Researcher: The target is polynucleotide kinase: MSERGWIGVDLDGTLAYYDKYRGPTHIGKPILIMVKRVQRWLTEGRDVRIFTARVAESSPEKVRAIEAWCHEHLGQVLPITCIKDRHCVQIFDDKAIQVRKNSGRLVLDTKDTH

The starting minibinder is: SRRKYAKIIDELEREIRRYLSGADREQLLRQAAYFREGEITLAQFKSQLRNVARRHPGFRKAYRRIVKRLR

Co-folded model of the target and the binder:
């Protein structure tokens, strides 16, 4: 399974609704389209990780909140990281714009991208 | 209260460090600590071990051997 690498999914604004900072451990309601997408990947055996700035500094309380949220809304705890390593093969993030490989050109879509 | 598991969890943590790295290692070491402190149930801990072991053949062998004794 490590041969396929991991899928990084951002938390705030991607997997959970986010409108403003509400404290270090508050996480919004699940965005069901993304939650169901992640659940499908997990059922298929994919390595899915929470890829979030929330753990950029060591903070046991933030990690625990994320673990609890994943347990409640995804049915299992996922690995959490803020570090992109060479085994990351895909990223889902509301702040990201896709760049076409080896071109420097942006993939811009006037409709939602899956 | 969880003292009867202490030696088994020590062994499991050694196997976690031996076979896993990065976020997987960190996740399971935290879950083991939560289990020692009574913050998660045995069933929850076993489920999390299983979910990680599915992705790591080397750890899976150690997991299967150890989980039989985690009752």
């Amino acid at each position: 399974m490590s041969e396929r690498g991991w899928i990084g999914v951002d938390l705030d604004g991607t997997l959970a609704y986010y409108d403003k900072y509400r404290g270090p451990t508050h996480i919004g309601k699940p965005i069901l389209i993304m939650v169901k997408r992640v659940q499908r990947w997990l059922t298929e055996g994919r390595d899915v990780r929470i890829f979030t700035a929330r753990v950029a500094e060591s903070s046991p309380e933030k990690v625990r909140a994320i673990e609890a949220w994943c347990h409640e809304h995804l049915g299992q705890v996922l690995p959490i990281t803020c570090i992109k390593d060479r085994h990351c093969v895909q990223i889902f993030d509301d702040k990201a714009i896709q760049v076409r490989k080896n071109s420097g050109r942006l993939v811009l879509d006037t409709k939602d991208t899956h | 209260s969880r003292r009867k598991y202490a030696k088994i969890i020590d062994e499991l943590e050694r196997e976690i460090r031996r076979y896993l790295s990065g976020a997987d290692r960190e996740q399971l070491l935290r879950q083991a600590a939560y289990f020692r402190e009574g913050e998660i149930t045995l069933a929850q801990f076993k489920s999390q071990l299983r979910n990680v072991a599915r992705r790591h053949p080397g750890f899976r062998k150690a997991y299967r051997r150890i989980v039989k004794r985690l009752r």

Modeller: Every structure and outcome here is computed, with no laboratory measurement behind it.

Researcher: Would Gln48Ala hurt how this binder sticks to the target?

Modeller: Yes, it's predicted to hurt. Gln48, on the binder's third helix, rests against target Val77, and with alanine the binder cannot be placed reliably. Losing that packing may be the cost in this setting. The starting sequence remains the reference, the best design so far, on which each change is made.

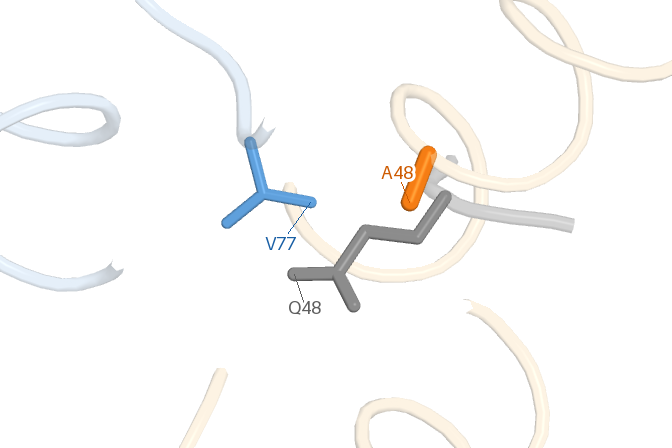
Gln48Ala is shown with the old side chain in gray, the new one in orange and target Val77 in blue. Only one of the repeated predictions is pictured each time, with dashes for its possible hydrogen bonds; the text follows the consensus of the predictions, so the two can differ.

Researcher: Is Lys4Arg affinity-enhancing, affinity-reducing or neutral?

Modeller: Neutral, by prediction. Neither side chain makes a lasting target contact from this binder loop, and the charge stays positive. The change is not kept.

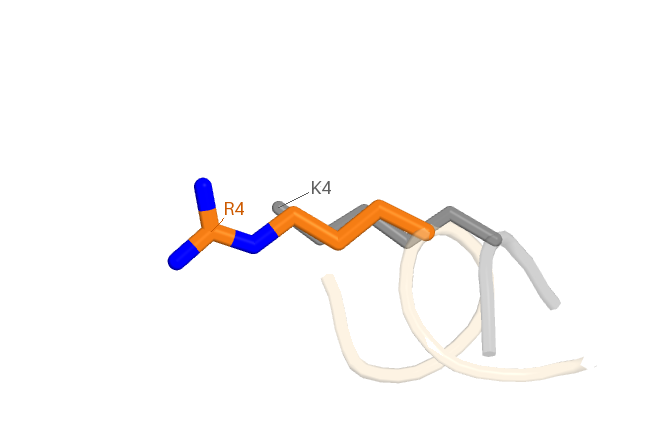
Lys4Arg is shown with no target residue near enough to draw.

Researcher: Do Lys7Arg, Glu39Lys and Asn51Ser together weaken binding?

Modeller: Yes, they are predicted to. In the binder, Lys7 on the first helix has no steady partner, Asn51 on the third grazes target Gln76, and loop residue Glu39 forms a salt bridge with target Arg64. The variant has no dependable placement. Lysine facing that arginine could be repelled, though the changes aren't separated. The reference stands.

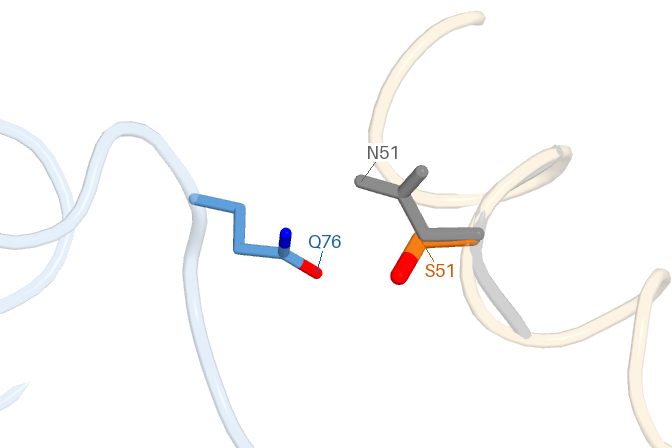
Asn51Ser is shown near target Gln76, with the variant overlaid on the reference pose.

Researcher: Would Asp24Tyr hurt binding?

Modeller: No, it's expected to help, actually. On the binder's second helix, Asp24 pairs with target Arg49 but also sits near the target's negative Asp47. Tyrosine gives up the salt bridge, hydrogen-bonds to Asp47, and lies against it and target Pro79. Less repulsion and more packing probably outweigh the loss.

Elsewhere, binder Arg55 gains a hydrogen bond to the backbone of target Gly45 and no longer sits close to the like charge of Arg49, while binder Gln44 loses its hydrogen bond to target His71. This design becomes the reference.

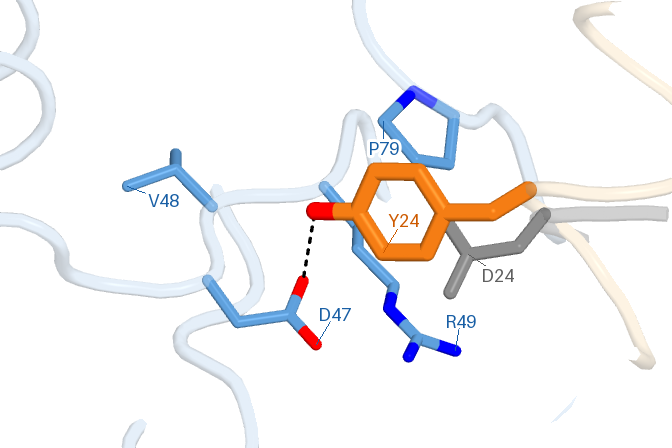
Asp24Tyr is shown with target Asp47, Val48, Arg49 and Pro79.

Researcher: How would you classify Arg30Ala with Glu39Asp and Gln44Leu?

Modeller: As strongly affinity-reducing, in the prediction. Binder Arg30, on the second helix, touches target Val63 and forms a salt bridge with target Glu67. Binder Glu39 pairs with target Arg64, and Gln44, on the binder's third helix, leans on target His71. No reliable complex emerges for the variant. Removing one charged side chain and shortening another are plausible causes, but the leucine may contribute too. None is kept.

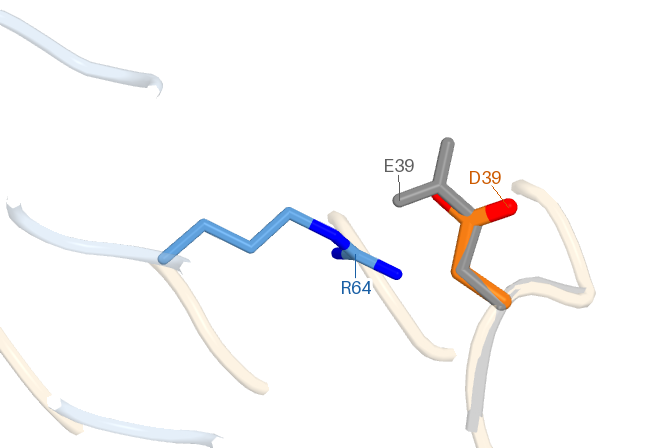
Glu39Asp is shown near target Arg64, with the variant overlaid on the reference pose.

Researcher: Does Gln27Met weaken binding?

Modeller: No, it strengthens predicted binding. Gln27, on the binder's second helix, contacts target Val77. Methionine extends that contact across target Leu78 and Pro79, and binder Gln31 now meets Val77 too. A flexible nonpolar side chain seems to suit this hydrophobic loop. This is the new reference.

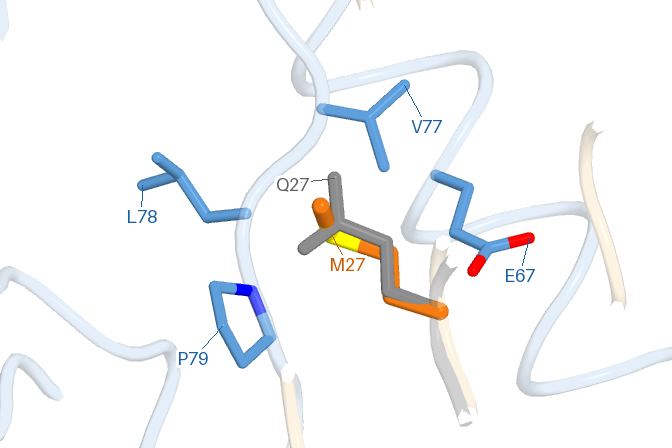
Gln27Met is shown with target Glu67, Val77, Leu78 and Pro79.

Researcher: Would Met27Arg hurt the binder's hold?

Modeller: Yes, it's predicted to hurt badly. Methionine's fit along target Val77, Leu78 and Pro79 gives way to an uncertain placement. Arginine is also long and flexible, but its charge is probably costly to bury there. Met27 stays.

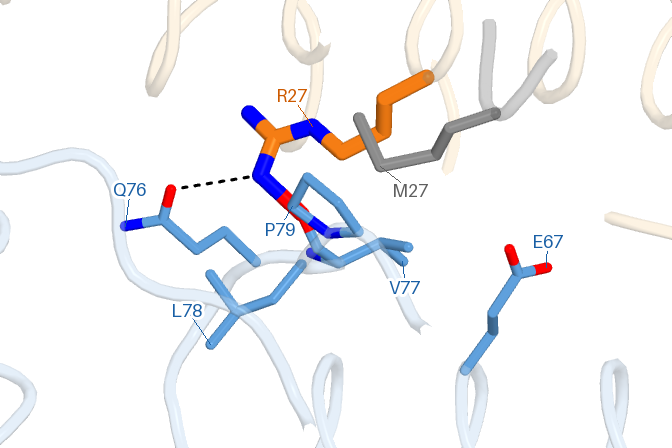
Met27Arg is shown with target Glu67 and Gln76 through Pro79.

Researcher: Where do Arg30Gly, Gln44Met and Arg54Lys fall as a set?

Modeller: They are computed to be strongly affinity-reducing. Arg54, on the binder's third helix, has no stable target contact, whereas binder Arg30 engages target Val63 and Glu67, and binder Gln44 meets target His71. The variant's contacts can't be trusted. Glycine removes the side chain behind a salt bridge and may loosen the helix, though its share is unknown. The reference holds.

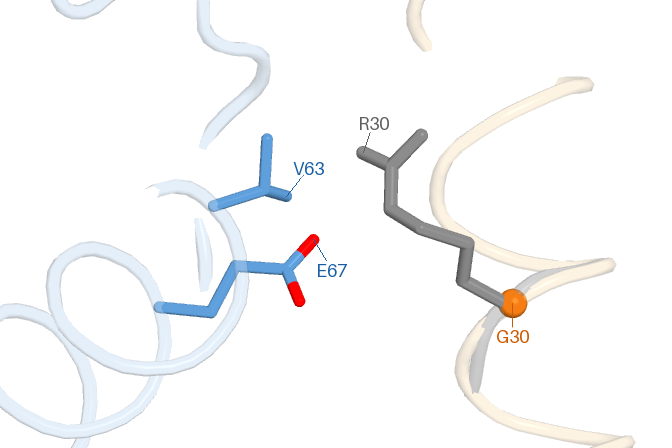
Arg30Gly is shown near target Val63 and Glu67, with the variant overlaid on the reference pose.

Researcher: Does Tyr34Gln weaken binding?

Modeller: Yes, modelled binding falls sharply. Tyr34, on the binder's second helix, hydrogen-bonds to target Glu67 and lies against target Arg64. Glutamine keeps a bond to Glu67 but loses the Arg64 contact, suggesting that the ring's broad surface matters. Tyr34 stays.

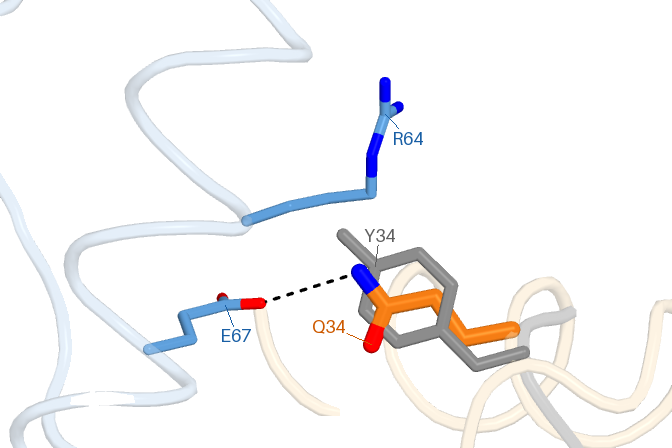
Tyr34Gln is shown with target Arg64 and Glu67.

Researcher: Would Arg2Asn, Ala23Ile and Gln48Ala together hurt?

Modeller: No, they are predicted to help. Binder position 2, in a loop, has no steady contact either way. On the binder's second helix, Ile23 meets target Pro79 as alanine does, with more nonpolar surface to offer. Binder Ala48 only brushes target Val77. New hydrogen bonds join binder Gln31 to target His71, binder Ser47 to the backbone of target Gly75, and binder Asn51 to target Gln76.

Gln48Ala alone is unfavorable in the starting design, so its cost may be offset here or depend on its surroundings. No single change can take the credit, and all three enter the reference.

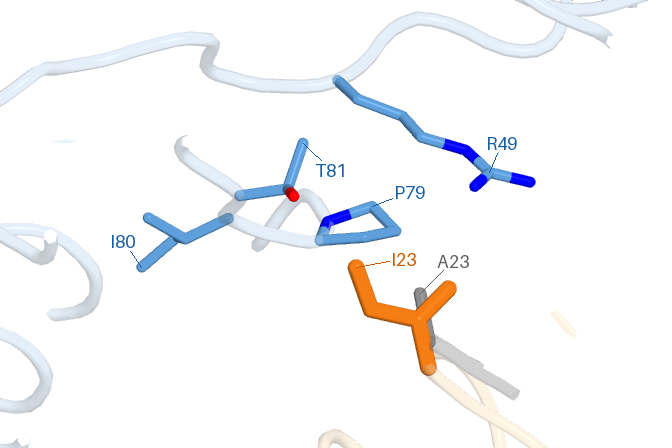
Ala23Ile is shown with target Arg49, Pro79, Ile80 and Thr81.

Researcher: How does Lys7Ala classify?

Modeller: Neutral, as modelled. Neither residue engages the target consistently from the binder's first helix, which likely explains the tolerance. The reference keeps Lys7.

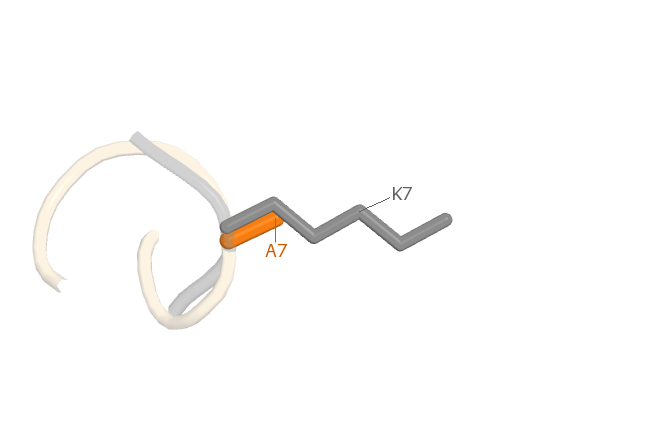
Lys7Ala is shown with no target residue within drawing range.

Researcher: Do Tyr24Phe, Ile40Leu and Gln44Leu weaken binding?

Modeller: Yes, greatly, according to the prediction. Binder Phe24 still lies against target Asp47 and Pro79 but lacks the hydroxyl that bonds to Asp47. Leu40, in a binder loop, meets target His71 more fully than isoleucine does, and binder Leu44 retains contact with that histidine. The lost hydrogen bond is a suspect, but so is replacing the polar Gln44. The reference is unchanged.

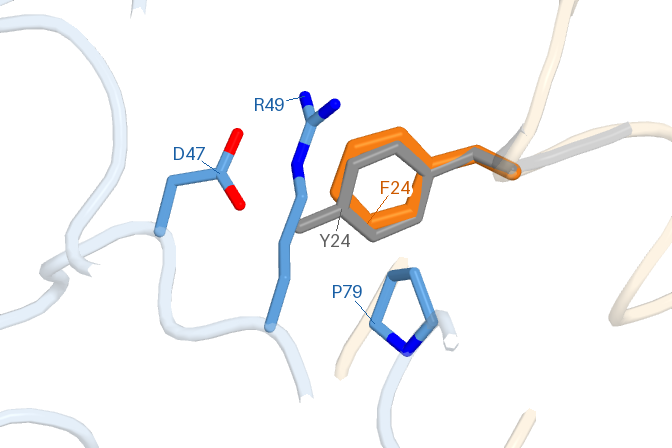
Tyr24Phe is shown with target Asp47, Arg49 and Pro79.

Researcher: Would Met27Phe, Ala48Asn and Asn51Glu hurt?

Modeller: Yes, a large loss is expected. Binder Met27 covers target Val77 through Pro79, binder Ala48 skims Val77, and binder Asn51 touches and hydrogen-bonds to target Gln76. The variant finds no convincing arrangement. A rigid ring, added bulk or a new charge could each disturb the fit along this target loop. All are dropped.

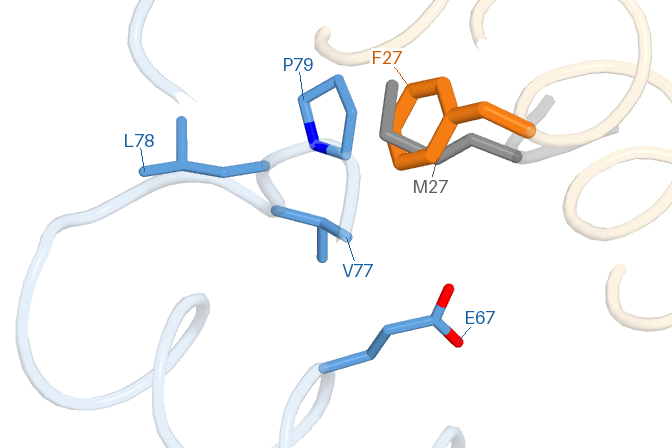
Met27Phe is shown with target Glu67, Val77, Leu78 and Pro79.

Researcher: Is Gln44Thr enhancing, reducing or neutral?

Modeller: Strongly affinity-reducing, by prediction. Threonine keeps glutamine's contact with target His71 and even adds a hydrogen bond to it. However, binder Gln31, Ser47 and Asn51 lose their hydrogen bonds to target His71, Gly75 and Gln76, respectively. The shorter, branched side chain may shift how the binder sits, gaining locally at its neighbors' expense. Gln44 stays.

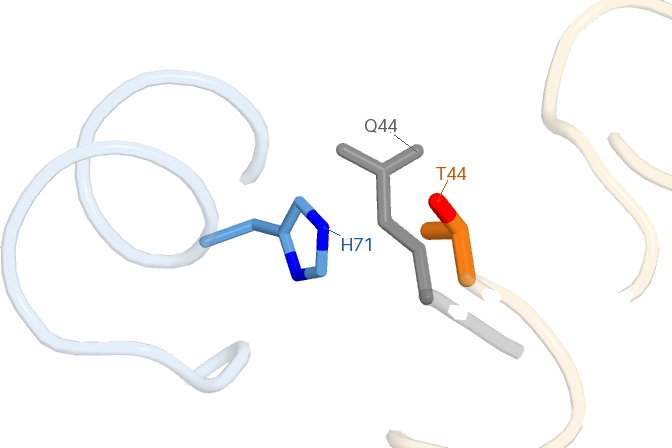
Gln44Thr is shown with target His71.

Researcher: Do Ile23Val, Met27Glu and Arg30Tyr weaken binding?

Modeller: Yes, predicted binding is far weaker. Binder Ile23 and Met27 lie along the target's Val77 to Pro79 stretch, while binder Arg30 pairs with target Glu67. The variant's position is unresolved. Putting charge on a hydrophobic patch and removing a salt bridge could both contribute. None is carried forward.

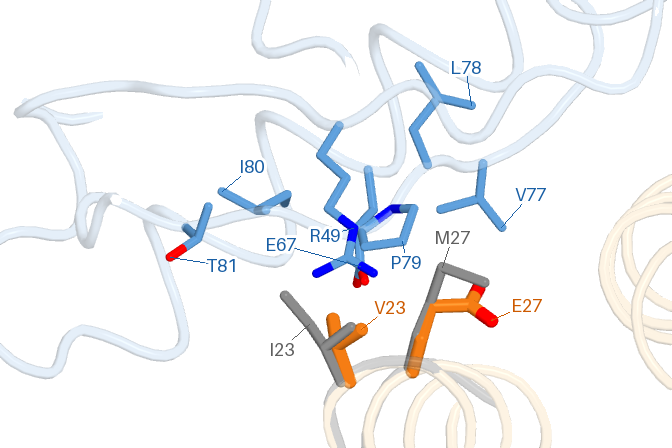
Met27Glu and Ile23Val are overlaid on the reference pose, near target Arg49, Glu67 and Val77 through Thr81.

Researcher: Would Ala43Lys, Ser47Thr and His56Asn hurt binding?

Modeller: No, the prediction is that they help. Binder positions 43, on the third helix, and 56, in a loop, have no persistent target contact before or after. At position 47 on that helix, threonine trades serine's hydrogen bond to the backbone of target Gly75 for packing against target Gln76. Binder Asn51 loses its own packing there but keeps its hydrogen bond. These contacts don't clearly explain the gain. All three changes are kept.

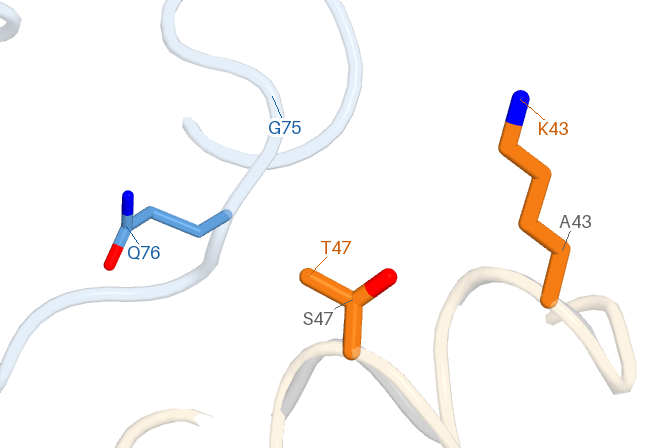
Ser47Thr and Ala43Lys are shown with target Gly75 and Gln76.

Researcher: Which design is best overall?

Modeller: That one, with a confidently modelled interface and far better predicted binding than the start. It carries Arg2Asn, Ala23Ile, Asp24Tyr, Gln27Met, Ala43Lys, Ser47Thr, Gln48Ala and His56Asn: SNRKYAKIIDELEREIRRYLSGIYREMLLRQAAYFREGEITLKQFKTALRNVARRNPGFRKAYRRIVKRLR

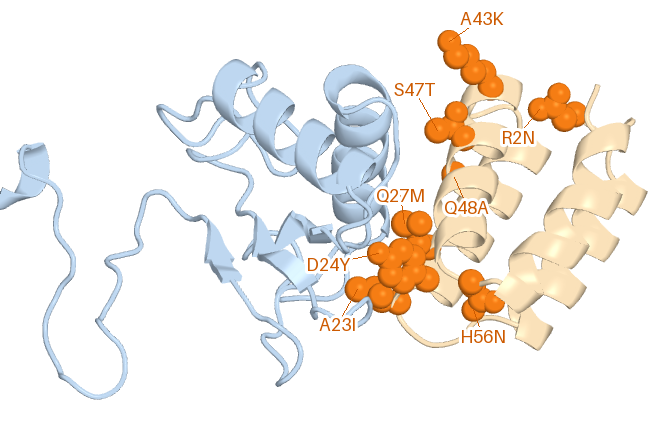
The whole final complex is shown with the target in pale blue, the binder in pale orange and side chains that differ from the start as orange spheres.

Researcher: What does this target want from a binder?

Modeller: The predictions favor nonpolar side chains against target Val77 through Pro79, especially binder Met27, with Ile23 alongside. They favor tyrosines that both pack and hydrogen-bond, at binder position 24 by target Asp47 and at 34 by target Arg64 and Glu67. Around these, binder Arg30, Glu39 and Arg55 complement the charges of target Glu67, Arg64 and Asp47. Polar binder residues complete the interface, Gln31 and Gln44 at target His71, and Thr47 and Asn51 at target Gln76.

In the binder, the predictions argue against charge at 27, aspartate at 24, losing the ring at 34 and threonine at 44. Disturbing the salt bridges at 30 and 39 also looks costly, though that evidence comes only from combined changes.